# Nanobody variants against a Mesorhizobium tail assembly chaperone

Target, the Mesorhizobium tail assembly chaperone: MKFKMIDEYRYWWPVKVEMPDREKPGKVITQSFTMQFLAMPADEGEAMLKEIAALPPEEQRKRQHEELMRVCKDWRDVVDGPDGEEEEVPFSEAALRANLQYSWFSRGLYKAYAASLAPDEVRKGN

Starting nanobody (both chains numbered sequentially): EVQLVESGGGLVQPGRSLTLSCAASGFISRYEVVGWYRQAPGKQRELVAAILVDVTSYADSVKGRFTISRDNAKNSIYLQMNSLRPEDTALYYCAKPKGYGNRITPDIQYDYWGQGTQVTVSS

Predicted complex (target, then binder):
């Protein structure tokens, strides 16, 4: 596939959310969905991650949420509703903001975003 | 299949307050838009307020006086109406579209409606 020049580039990336099991004490379950991120130049992405990591913990969380609100553009495989009757929730900034209030969601999403800024070239063994 | 039932209407004097409630018979997700509409005699039905998750929208005529809110545990939506005026006299309905939404827009198609509760503001 040839390289395509685009003014704004967006890509889909998997997100894993590790959260407490509703019924099994001390256990976690993993849920997953796919987020569409807005691409960021590599230098800007690296600088942003370093800047956030240098902040006090409470300010880190605020900055992480602000960045996620800026770069998250769409999602899929996000559902709500009774078991067996779930329906897809369309992406919205309101829905994203509401879910970021849960630490496991924001942590999982930020981890996925940070991983997407460092392509698999370094980790690839093929 | 959701049924919506409004309550809390009545006769009140100008400047007073009133709280309307909308109880839903079935599951309502916070990802659904829910709105309050009103219709005065001889006038077209108009949107008063809407809520989606924590985002709210208001008609200009009620901004600053009315507040929409949601209590997910009670499966209910409320309209707090303060500083009531005679022009607020109307039959008030709650309504929702089918399915989930991502935006509160003027072109939303509302599919489920309550029977309405009358609010009358007069001296």
């Amino acid at each position: 596939m040839k390289f395509k020049m685009i003014d704004e580039y967006r890509y889909w990336w998997p997100v894993k959310v590790e959260m407490p099991d509703r019924e099994k004490p001390g256990k976690v379950i993993t849920q997953s969905f796919t987020m569409q991120f807005l691409a960021m130049p590599a230098d800007e992405g690296e600088a942003m991650l370093k800047e956030i990591a240098a902040l006090p913990p409470e300010e880190q969380r605020k900055r992480q949420h602000e960045e996620l609100m800026r770069v998250c553009k769409d999602w899929r495989d996000v559902v709500d509703g009774p078991d067996g009757e779930e329906e897809e929730v369309p992406f919205s900034e309101a829905a994203l903001r509401a879910n970021l209030q849960y630490s496991w969601f924001s942590r999982g999403l930020y981890k996925a975003y940070a991983a997407s800024l460092a392509p698999d070239e370094v980790r690839k063994g093929n | 299949e959701v049924q919506l039932v409004e309550s809390g209407g009545g006769l009140v004097q100008p400047g007073r307050s009133l709280t309307l409630s909308c109880a839903a018979s079935g599951f309502i997700s916070r990802y659904e838009v829910v709105g309050w509409y009103r219709q005065a005699p001889g006038k077209q039905r108009e949107l008063v307020a809407a809520i989606l998750v924590d985002v709210t929208s208001y008609a200009d005529s009620v901004k600053g006086r009315f507040t929409i809110s949601r209590d997910n545990a009670k499966n209910s939506i409320y309209l707090q109406m303060n500083s009531l005026r005679p022009e607020d006299t109307a039959l008030y309905y709650c309504a929702k579209p089918k399915g989930y939404g991502n935006r509160i827009t003027p072109d939303i198609q509302y599919d489920y409606w309550g029977q309405g509760t009358q609010v009358t503001v007069s001296s």

All structures and outcomes below are computed predictions, not laboratory measurements.

## Phenylalanine 27 to lysine

Binder Phe27, in CDR1, rests against target Gly81 and Pro82. The predicted binding call for lysine here is a loss relative to the starting design, which remains the reference. The mutant cannot be placed reliably on the target. A flexible, charged chain is probably a poor substitute for a flat ring against this loop.

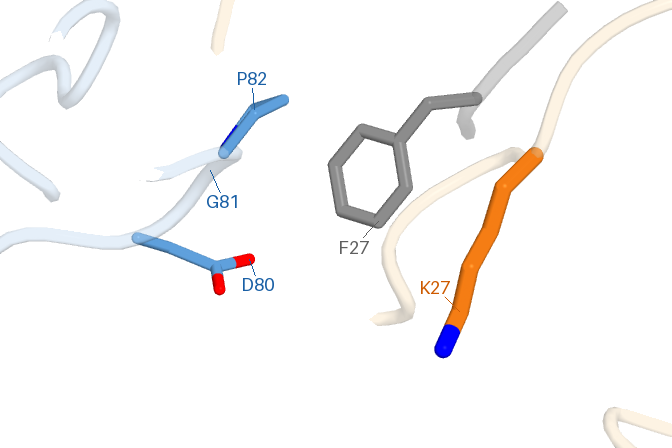
Phenylalanine 27 to lysine near target Asp80, Gly81 and Pro82, with the old side chain gray, the new one orange and target residues blue. Only one of the repeated predictions is pictured each time, with dashes for its possible hydrogen bonds; the text goes by what most predictions agree on, which may be fewer bonds.

## Arginine 30 to glutamine

Binder Arg30, in CDR1, grazes target Ala98, Asn99 and Tyr102. For the glutamine variant, predicted affinity holds steady, and the reference is kept. Gln30 brushes only target Ala98, suggesting that arginine's reach and charge contribute little.

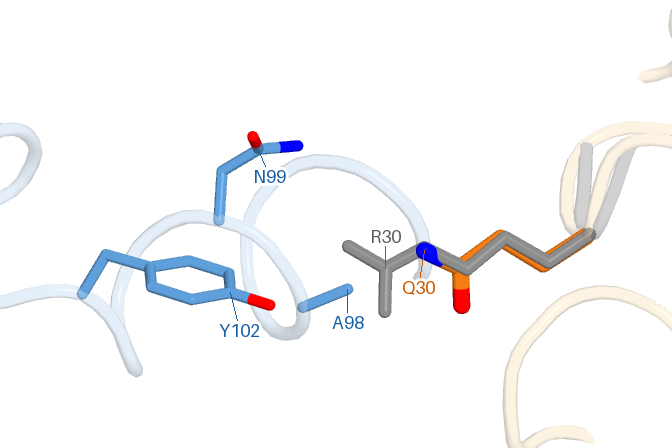
Arginine 30 to glutamine near target Ala98, Asn99 and Tyr102.

## Tyrosine 100 to histidine and glycine 101 to serine

In CDR3, binder Tyr100 hydrogen-bonds to the target Asp80 backbone and lies against Asp80 and Glu87 through Pro90. Binder Gly101 skims target Pro90. Carrying histidine and serine, the binder is expected to attach about as firmly as the reference, and neither change is retained.

His100 hydrogen-bonds to target Asp80, Glu87 and the Glu88 backbone while keeping most of the packing. Ser101 stays peripheral, and binder Tyr31 loses its packing against target Asp80. The new polar contacts may simply offset those lost.

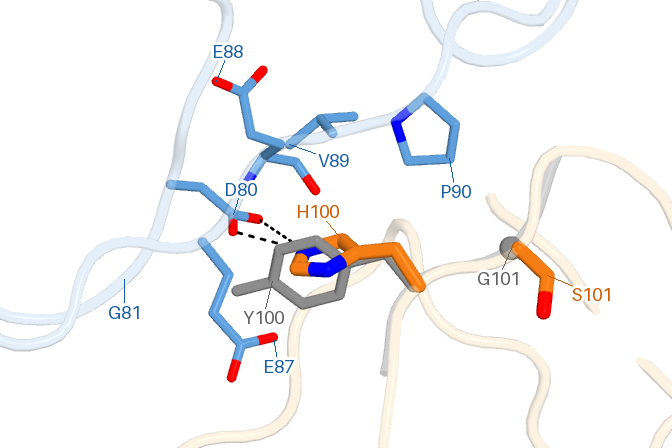
Tyrosine 100 to histidine and glycine 101 to serine near target Asp80, Gly81 and Glu87 through Pro90.

## Serine 29 to tyrosine

Binder Ser29, in CDR1, hydrogen-bonds to target Asp80. The change to tyrosine is predicted to be strongly affinity-reducing and is discarded. No dependable binding mode emerges. Tyrosine also has a hydroxyl, but its ring probably holds that group too far out and crowds the target loop.

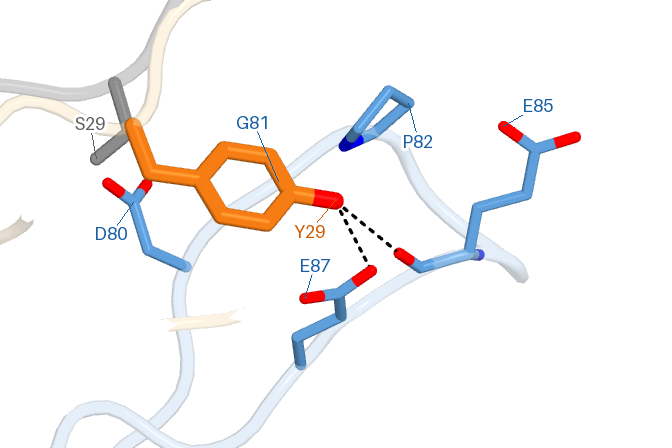
Serine 29 to tyrosine near target Asp80, Gly81, Pro82, Glu85 and Glu87.

## Glutamate 32 to histidine

Binder Glu32, in CDR1, has no consistent contact with the target. The computed binding call for histidine is a gain, and this mutant becomes the reference.

His32 has no stable target partner either. Elsewhere, binder Asn102 gains a hydrogen bond to the target Phe91 backbone. Binder Tyr31 loses its packing against target Asp80, and binder Tyr100 loses its bond to the Asp80 backbone and its packing against target Glu88. These shifts do not clearly explain the gain, though removing a negative charge may ease the approach to an acidic loop.

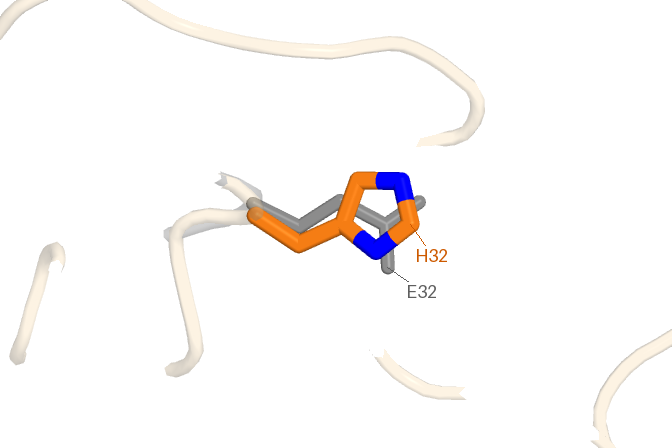
Glutamate 32 to histidine, with no target residue close enough to draw.

## Glycine 99 to lysine and asparagine 102 to leucine

In CDR3, binder Gly99 brushes target Glu87, while binder Asn102 lies against target Pro90 and Ser92 and bonds to the Phe91 backbone. For the double mutant, predicted affinity declines sharply, so the reference stands.

The modelled complex is too uncertain to assign contacts. Lysine may disturb a loop shape that needs glycine, and leucine's side chain cannot hydrogen-bond, but the two effects cannot be separated here.

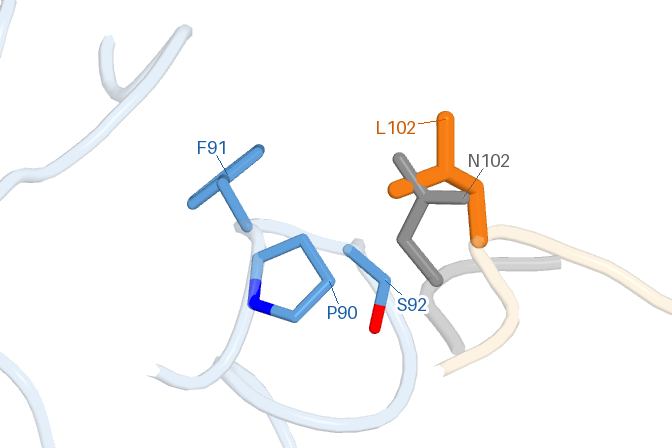
Asparagine 102 to leucine near target Pro90, Phe91 and Ser92.

## Threonine 105 to serine and isoleucine 108 to leucine

Neither Thr105 nor Ile108, both in the binder's CDR3, steadily touches the target. Carrying serine and leucine, the binder is expected to attach more firmly, and both changes join His32 in the reference.

The new residues also lack lasting target contacts, and binder Asn102 loses its bond to the target Phe91 backbone, so contacts do not explain the gain. Both changes remove branching next to the backbone, which might help CDR3 settle, but neither can be credited alone.

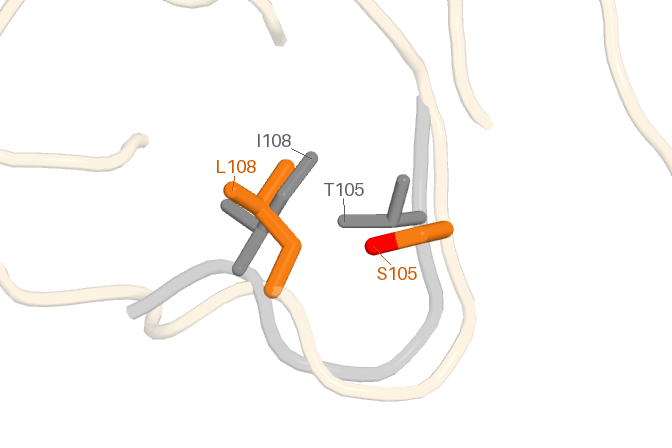
Threonine 105 to serine and isoleucine 108 to leucine, with no target residue near enough to show.

## Tyrosine 31 to leucine and valine 55 to leucine

Binder Tyr31, in CDR1, sits against target Ala95 and hydrogen-bonds to target Asn99. Binder Val55, in CDR2, grazes target Ala94 and Arg97. The two leucines together are predicted to be strongly affinity-reducing and are not kept. No reliable pose results. Losing tyrosine's ring and hydroxyl is a plausible cause, although Leu55 may contribute.

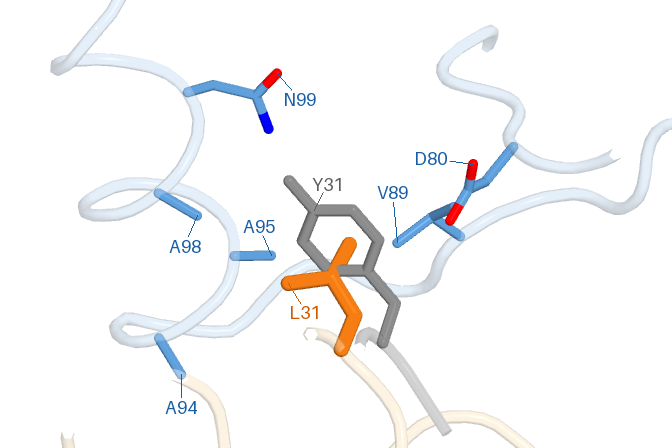
Tyrosine 31 to leucine near target Asp80, Val89, Ala94, Ala95, Ala98 and Asn99.

## Proline 97 to alanine

Binder Pro97, in CDR3, makes no persistent target contact. The predicted binding call for alanine is essentially no change, and the reference keeps proline. Ala97 likewise finds no steady partner, and the backbone restraint of proline appears dispensable.

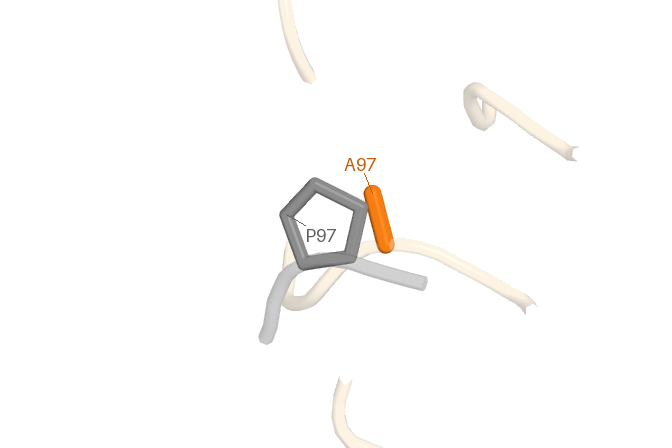
Proline 97 to alanine, with no target residue close enough to draw.

## Tyrosine 31 to asparagine

Binder Tyr31, which meets target Ala95 and Asn99, now changes alone. For the asparagine variant, modelled affinity declines, and tyrosine stays.

Asn31 instead hydrogen-bonds to target Asp80 and touches Val89. Binder Tyr100 exchanges its bond to target Asp80 for bonds to the Asp80 and Gly81 backbones. These loop contacts apparently cannot replace tyrosine's reach to the target helix, a reading that also fits the Leu31 double mutant.

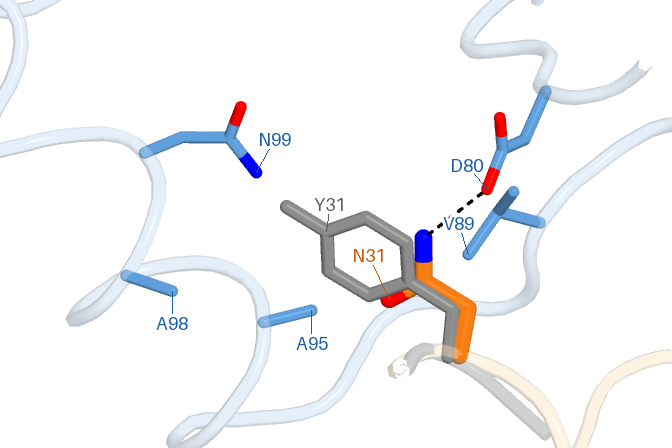
Tyrosine 31 to asparagine near target Asp80, Val89, Ala95, Ala98 and Asn99.

## Valine 53 to tryptophan

Binder Val53, in CDR2, rests on Ala94 of the target helix. Carrying tryptophan, the binder is expected to attach far less firmly, and the reference is unchanged. The mutant's placement is uncertain, probably because the large indole cannot fit where valine meets the helix.

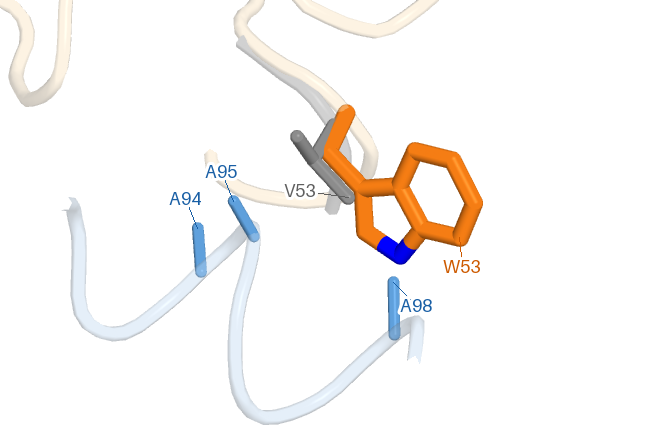
Valine 53 to tryptophan, overlaid on the reference pose, near target Ala94, Ala95 and Ala98.

## Valine 53 to alanine and serine 105 to threonine

Binder Val53 contacts target Ala94, whereas binder Ser105 has no regular target partner. Alanine and threonine together are predicted to be strongly affinity-reducing, and both are dropped.

No trustworthy complex is obtained. Because earlier references dock with Thr105, suspicion falls on alanine being too short to reach the helix, although that change is not isolated. Taken with the tryptophan mutant, this suggests a narrow size preference at position 53.

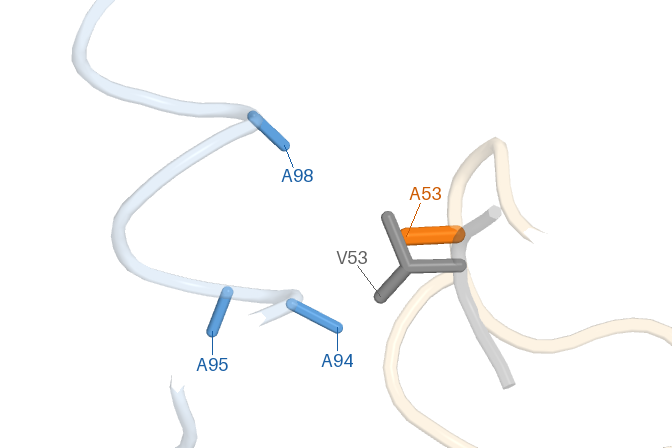
Valine 53 to alanine near target Ala94, Ala95 and Ala98.

## Serine 29 to phenylalanine

Binder Ser29 still hydrogen-bonds to target Asp80 in the reference. The computed binding call for phenylalanine is a large loss, so serine remains. As with tyrosine, the binder finds no convincing position. The shared result suggests that an aromatic ring, with or without a hydroxyl, cannot stand in for a compact hydrogen-bond donor.

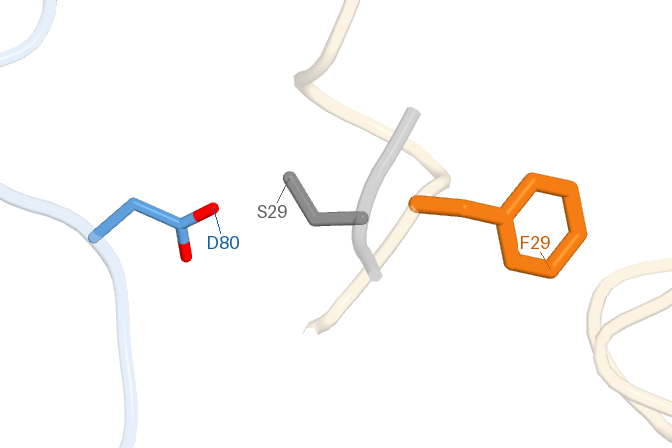
Serine 29 to phenylalanine, overlaid on the reference pose, near target Asp80.

## Glycine 101 to valine

Binder Gly101 makes only glancing contact with target Pro90. For the valine variant, predicted affinity improves, and the change enters the reference. Val101 touches Pro90 only lightly too, leaving the gain unexplained by contacts. A branched side chain may restrain CDR3 more than glycine or the serine tested alongside His100.

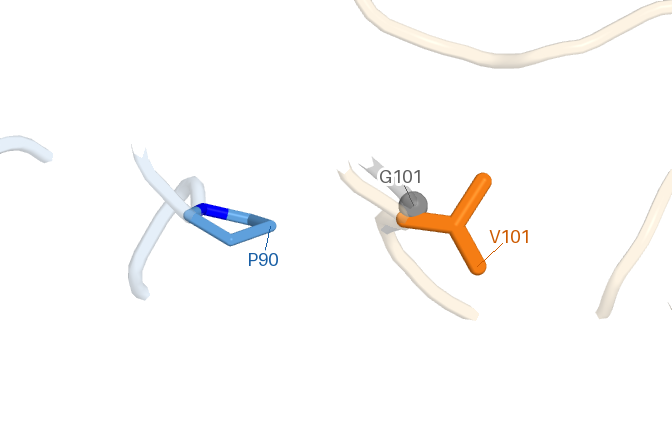
Glycine 101 to valine near target Pro90.

## Glycine 99 to leucine

Binder Gly99 just reaches target Glu87. Carrying leucine, the binder is expected to attach much less firmly, and the change is rejected.

Leu99 makes no stable target contact, and target Asp80 loses both its packing with binder Phe27 and its hydrogen bond with binder Tyr100. A bulky residue here probably distorts CDR3, which would also fit the Lys99 double mutant.

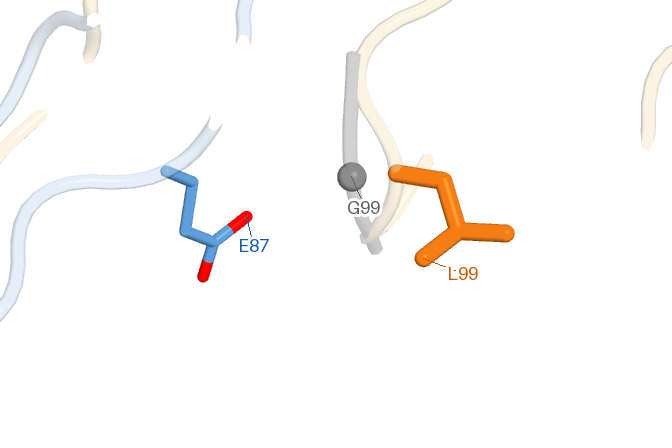
Glycine 99 to leucine near target Glu87.

## Retained changes and target preferences

The best design combines glutamate 32 to histidine, glycine 101 to valine, threonine 105 to serine and isoleucine 108 to leucine. Its interface is confidently modelled, and it is predicted to bind far better than the starting nanobody.

Final sequence: EVQLVESGGGLVQPGRSLTLSCAASGFISRYHVVGWYRQAPGKQRELVAAILVDVTSYADSVKGRFTISRDNAKNSIYLQMNSLRPEDTALYYCAKPKGYVNRISPDLQYDYWGQGTQVTVSS

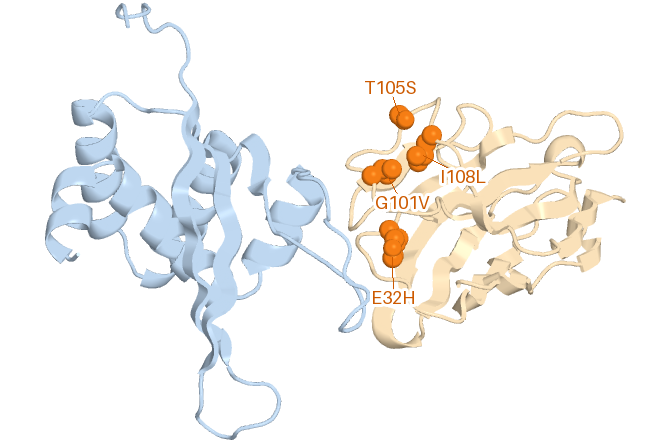
The final complex, with the target pale blue, the binder pale orange and side chains that differ from the start as orange spheres.

The predictions favor a binder that engages both the target's acidic loop and the adjoining helix. On the loop, they favor an aromatic ring at binder position 27 against target Asp80 through Pro82, and a small hydrogen-bond donor at 29 for Asp80. Position 100 suits a polar ring spanning target Asp80, Glu87, Val89 and Pro90, with binder Asn102 also resting on Pro90. On the helix, they favor binder Tyr31 reaching target Ala95 and Asn99, and a valine-sized hydrophobic group at 53 against target Ala94. Binder Asp54 forms a salt bridge with target Arg97, although no mutant tests its importance.

The predictions argue against bulk at binder positions 29, 53 and 99, lysine at 27, and shorter side chains at 31 and probably 53. Every predicted gain comes from positions with little or no target contact, so the favored approach is to preserve the contacting side chains and adjust the charge and flexibility of the loops around them.